Designing a minibinder against a cytochrome b5 heme-binding domain

This site, on a eukaryotic cytochrome b5 heme-binding domain-containing protein, mixes aromatic and aliphatic side chains with charged residues, histidines and loop backbone. A binder has to cover the nonpolar surface without leaving polar groups cut off from both water and a partner.

Target sequence: MSKVHSWEEVAKHNTEKDCWVVVDGKVYDVTSFLPEHPGGKKVVITQSGKDATEKFHSLHGPEVLKEYGPKLHVGNVEPKSKL

Starting binder, 67 residues: QNLAGMSVAEKRFDLALTRMAIALLREMIQRARNDGNASPERIRELEREFERNVRFAERIIREIEAQ

Co-folded model of the target and the binder:
């Protein structure tokens, strides 16, 4: 059973040593990929703790998350308020 | 850091992250050029980061195709 994280909690994971991103309501810990992104880690960190769903899907299909997503999955995020 | 040690699934996920970084950098460069507040040095830094990520994405694609 997956944990449910608040957006406040997700937002705290926003450094190169502790980086979470959200895609389709699922929270992924992508920290292990940051050392491999030459120059790109700063840009990925700008998405840490935020909803990256639209940006991620505009560039790649859902199959990428099916294949590897479960290994990085650390829970789901609470539904976003529409306010 | 070691692409050769990654599975195809790991490489595909890393490629997705790299493509996201490229798109974000393109937006940042476009905004910096249009806004006029960014220094030329800032724009050159963003362009260098963009190029590094493009080369990294190309390397990932080659590594996937080699498997």
């Amino acid at each position: 059973m997956s944990k449910v994280h608040s957006w406040e909690e997700v937002a705290k994971h926003n450094t190169e040593k502790d980086c979470w991103v959200v895609v389709d309501g699922k929270v992924y810990d992508v920290t292990s990929f940051l050392p491999e992104h030459p120059g790109g880690k700063k840009v990925v960190i700008t998405q840490s703790g935020k909803d990256a769903t639209e940006k991620f899907h505009s560039l790649h299909g859902p199959e990428v998350l099916k294949e590897y997503g479960p290994k990085l999955h650390v829970g789901n995020v609470e539904p976003k308020s529409k306010l | 850091q070691n692409l050769a040690g990654m599975s195809v699934a790991e490489k595909r996920f890393d490629l997705a992250l790299t493509r996201m970084a490229i798109a974000l950098l393109r937006e940042m460069i476009q905004r910096a050029r249009n806004d006029g507040n960014a220094s030329p040095e800032r724009i050159r830094e963003l362009e260098r980061e963009f190029e590094r990520n493009v080369r990294f994405a190309e390397r990932i694609i080659r590594e996937i195709e080699a498997q």

All structures and binding effects described here are computed, and none comes from an experiment. Each variant is compared with the parent sequence, the best design up to that point. Substitutions are always in the binder.

1. A9P, in the first helix, is computed to be favorable and is kept. The starting design cannot be placed reliably on the target, whereas P9 now rests against target E67 and Y68. Proline may help by restricting the backbone near the start of the helix.

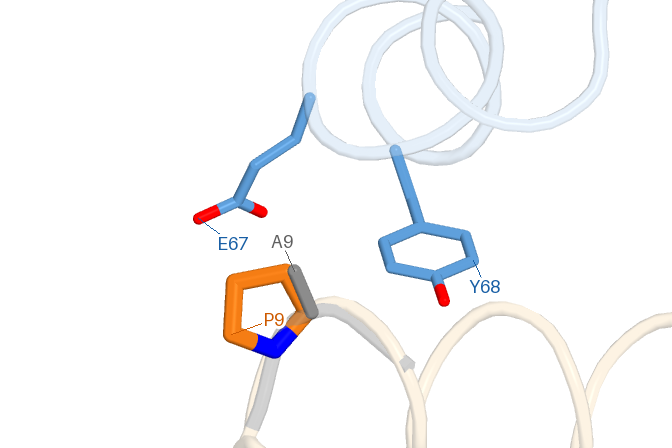
A9P with target E67 and Y68, showing the old side chain in gray, the new one in orange and target residues in blue. In every panel, a dashed line is a polar contact in that particular model; a bond that most other predictions lack is treated as absent in the text.

2. F13M is computed to be unfavorable, so F13 stays. From the first helix, its ring fills a hydrophobic pocket of target V30, F33, F56, V64, L65, Y68 and L72. Methionine loses V30, L65 and Y68, and the salt bridge from binder D14 to target K41 also disappears. Either loss could contribute.

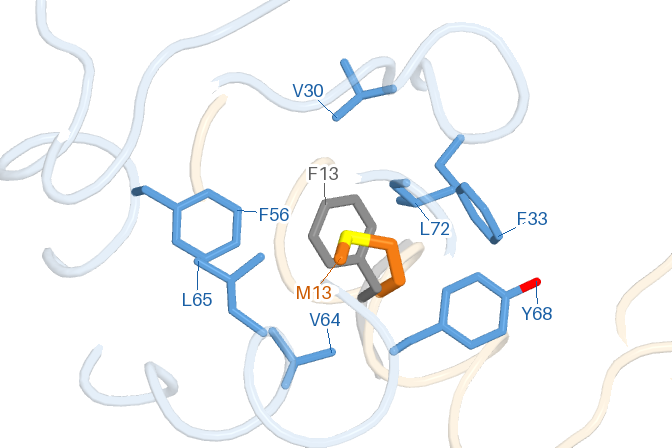
F13M among target V30, F33, F56, V64, L65, Y68 and L72.

3. For L24W, the computed effect is strongly unfavorable. L24, farther along the first helix, lies against target V43, Q47 and K55. With tryptophan there is no dependable binding arrangement, perhaps because the indole is too large for that space.

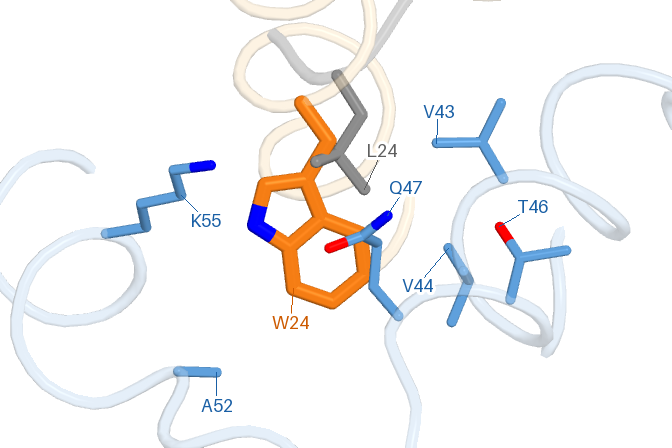
L24W near target V43, V44, Q47 and K55.

4. F13I is computed to be highly unfavorable. The pocket contacts of F13 give way to an uncertain placement of the whole binder. Isoleucine is shorter and branches next to the backbone, which may suit neither the pocket nor the helix.

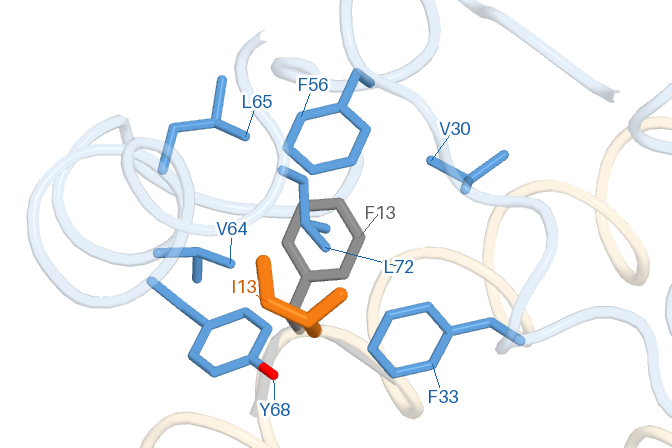
F13I overlaid on the parent's pose, with target F33, F56, V64 and Y68.

5. Together, F13M and D14K are computed to be favorable, and both enter the parent sequence. M13 touches less of the pocket than F13 did. K14 still meets target F33, but replaces aspartate's salt bridge to K41 with one to target E36 and hydrogen-bonds to the target L34 backbone. Since F13M alone is unfavorable, the gain points to lysine, whose long, positive side chain plausibly suits this loop.

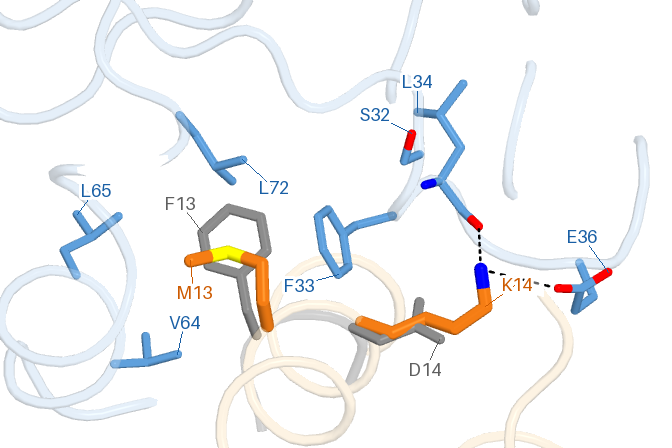
F13M and D14K with target F33, L34, E36, V64 and L72.

6. R19E with R52M is computed to be roughly neutral, and neither is adopted. Binder position 19 shifts from target L59 to H60, while position 52, in the second helix, stays against target H37. Neither arginine's charge appears essential, although opposing effects could cancel.

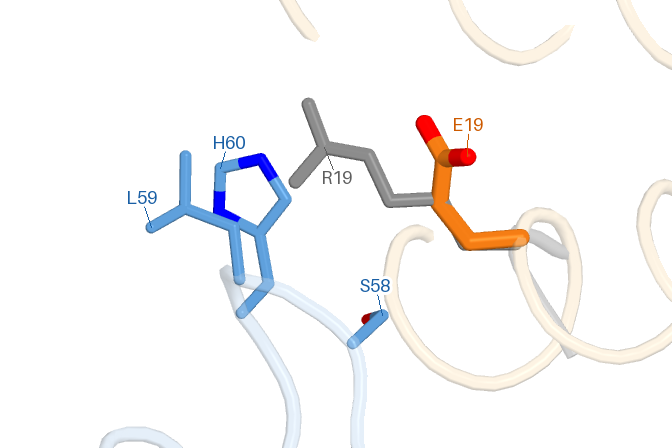
R19E beside target S58, L59 and H60.

7. The combination of K14R and E49Q is computed to be strongly unfavorable. R14 adds a hydrogen bond to the target S32 backbone but lacks the E36 salt bridge. In the second helix, Q49 still touches target G39 but loses glutamate's hydrogen bond to its backbone. The cost cannot be assigned to either substitution alone.

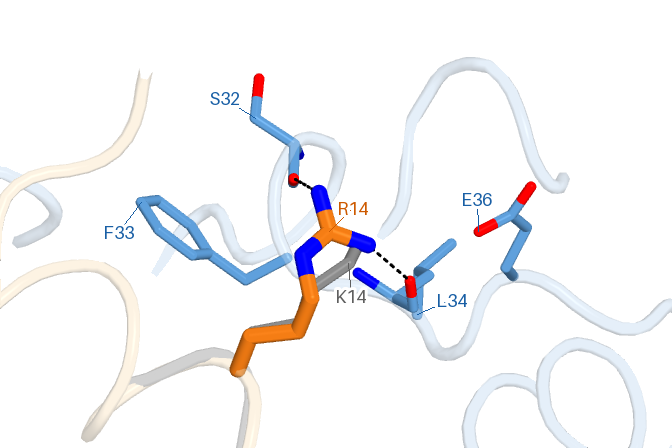
K14R with target S32, F33, L34 and E36.

8. M13L has an unfavorable computed effect. Leucine retains target F33, V64 and L72 but loses Y68, and binder M20 parts from target F56. The unbranched, flexible methionine may follow the pocket's shape more closely than leucine can.

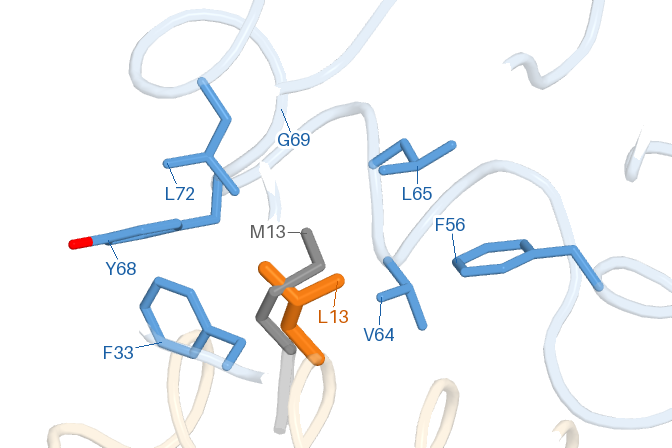
M13L among target F33, F56, V64, Y68 and L72.

9. A21K plus A23D is computed to be very unfavorable. In the parent sequence, A21 sits on target G40, and A23 only grazes target K55, S58 and L59. The variant yields no reliable complex, suggesting that added bulk or charge is poorly tolerated in at least one of these places.

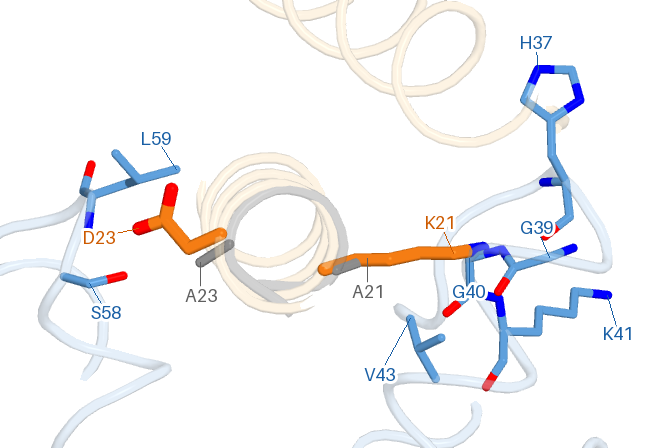
A21K and A23D overlaid on the parent's pose, with target G40, K41, S58 and L59.

10. Reverting through P9A and M13F is computed to be unfavorable. A9 touches target E67 and Y68 just as proline does, and F13 adds target V30 and L65, so the contacts do not explain the result. Losing proline's rigidity could matter, but the pair does not isolate it.

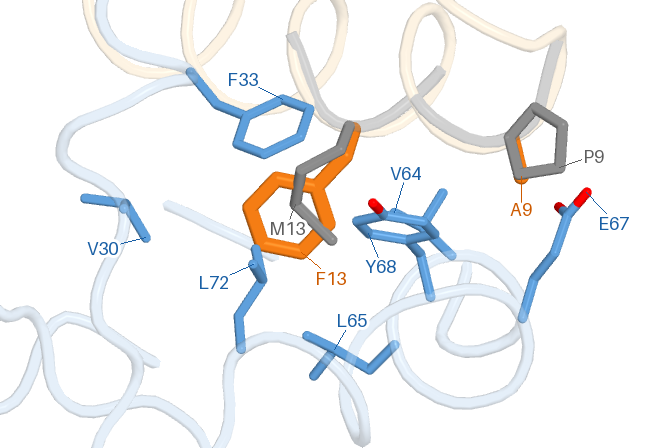
P9A and M13F with target V30, F33, L65, E67 and Y68.

11. A23G is computed to be favorable and is carried forward. Alanine's marginal contacts shrink to a light touch on target L59, while binder M20 moves from target V44 to Q47. Removing the methyl group may let the helix settle differently, despite glycine's usual cost to helix stability.

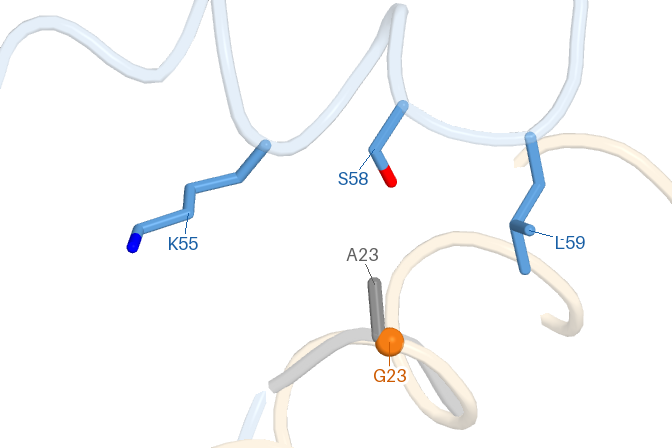
A23G beside target K55, S58 and L59.

12. With M13W, the computed change is unfavorable. Tryptophan keeps methionine's partners, adds target Y28, V30, F56, L65 and G69, and hydrogen-bonds to the target V64 backbone. These broader contacts do not account for the decline, though crowding is one possibility.

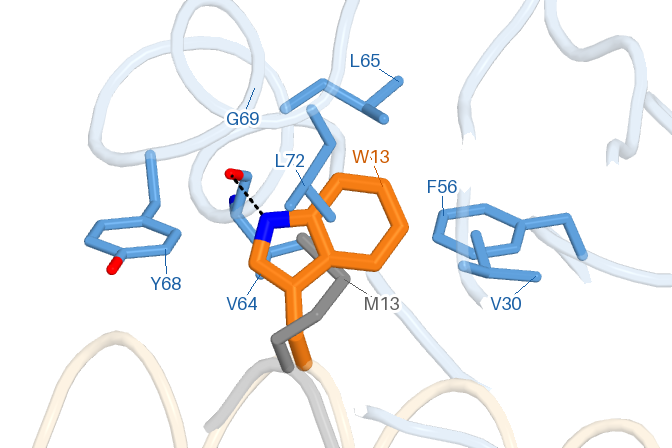
M13W among target V30, F56, V64, L65, Y68 and L72.

13. Pairing E10N with K14R is computed to be strongly unfavorable. N10 preserves glutamate's contacts with target F33 and Y68 and adds a hydrogen bond from its own backbone to Y68. R14 gains the target S32 backbone and an E36 salt bridge, which K14 lacks in the current parent model. The contacts offer no clear cause. Arginine is suspect because it also appears in variant 7, but it is never tested alone.

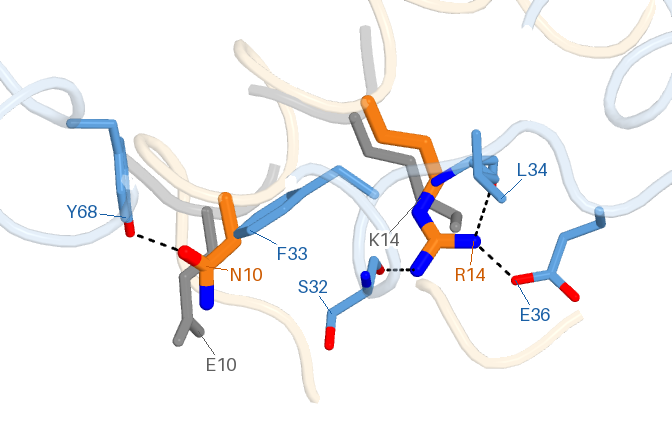
E10N and K14R with target S32, F33, L34, E36 and Y68.

14. L25Y and R52M are jointly computed to be favorable, and both are retained. Y25 keeps leucine's contact with target V43 and extends to G39, hydrogen-bonding to its backbone. M52 stays on target H37, to which binder E49 now hydrogen-bonds. Tyrosine's reach and hydroxyl offer a plausible explanation, although methionine may contribute too.

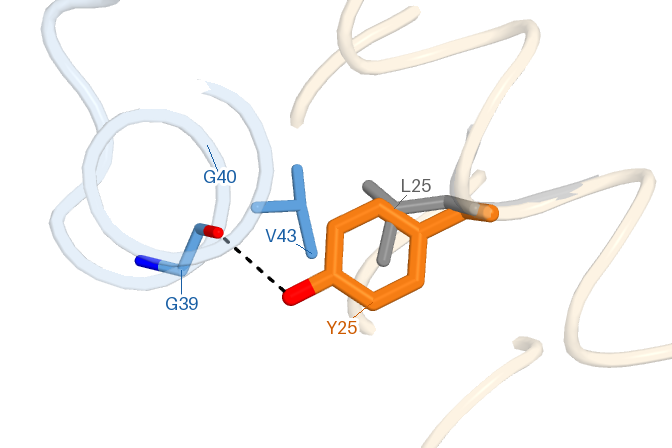
L25Y beside target G39, G40 and V43.

15. L17A with G23D is computed to be highly unfavorable. L17 nestles among target V30, F33, P35 and F56, and G23 skims target S58 and L59. The variant has no trustworthy position on the target. Alanine probably leaves a hydrophobic gap, and aspartate may be poorly accommodated, as it may be in variant 9.

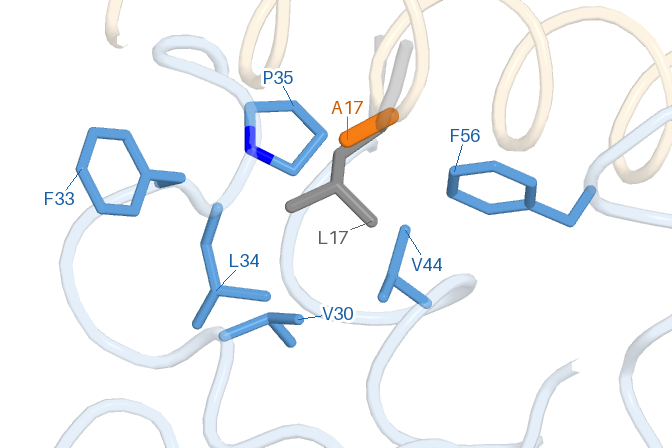
L17A overlaid on the parent's pose, with target V30, F33, P35 and F56.

16. The computed effect of K14H is strongly unfavorable. Histidine keeps the hydrogen bond to the target L34 backbone, adds another to that of F33 and touches P35, but loses the E36 salt bridge. Its short, mostly neutral ring may be a poor substitute for lysine's flexible chain and charged tip.

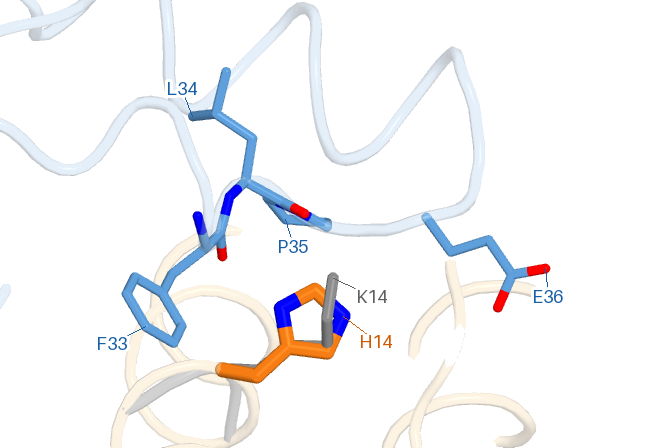
K14H with target F33, L34, P35 and E36.

The best design is variant 14, which carries A9P, F13M, D14K, A23G, L25Y and R52M. It is computed to be far more favorable than the start, and its interface is predicted with confidence.

Final sequence: QNLAGMSVPEKRMKLALTRMAIGLYREMIQRARNDGNASPERIRELEREFEMNVRFAERIIREIEAQ

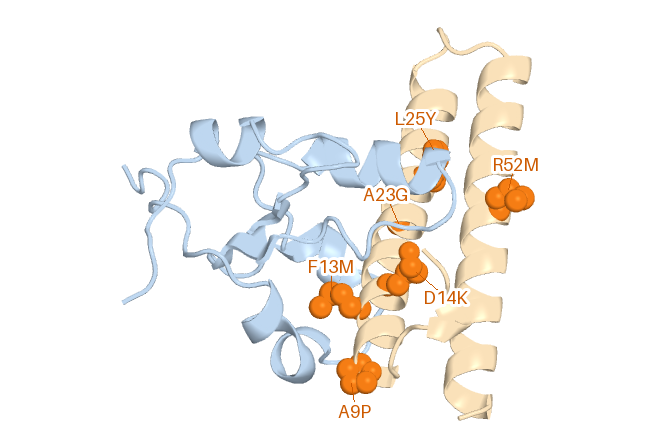
The final complex, with the target in pale blue, the binder in pale orange and side chains that differ from the start as orange spheres.

The predictions favor a first helix that lays moderately sized hydrophobic side chains along the target: M13 in the pocket of target F33, V64, Y68 and L72, L17 and M20 against target F56, and L24 against target V43. At position 13, methionine does better than leucine or tryptophan when K14 is present. Phenylalanine does better than methionine alongside D14, so it remains a reasonable alternative. Proline is favored at 9, glycine at 23, and tyrosine at 25 together with methionine at 52.

Around this core, the models favor lysine at 14, facing target L34 and E36. Binder E10, R12 and E27 make polar contacts with target Y68, E67 and K55 respectively, though none is tested alone. From the second helix, binder E49, M52 and F56 cover target H37.

The predictions argue against isoleucine at 13, histidine at 14 and tryptophan at 24. On the less direct evidence of paired substitutions, they also discourage arginine at 14, alanine at 17, and charged residues at 21 or 23. Throughout, a close fit appears to matter more than extra contacts.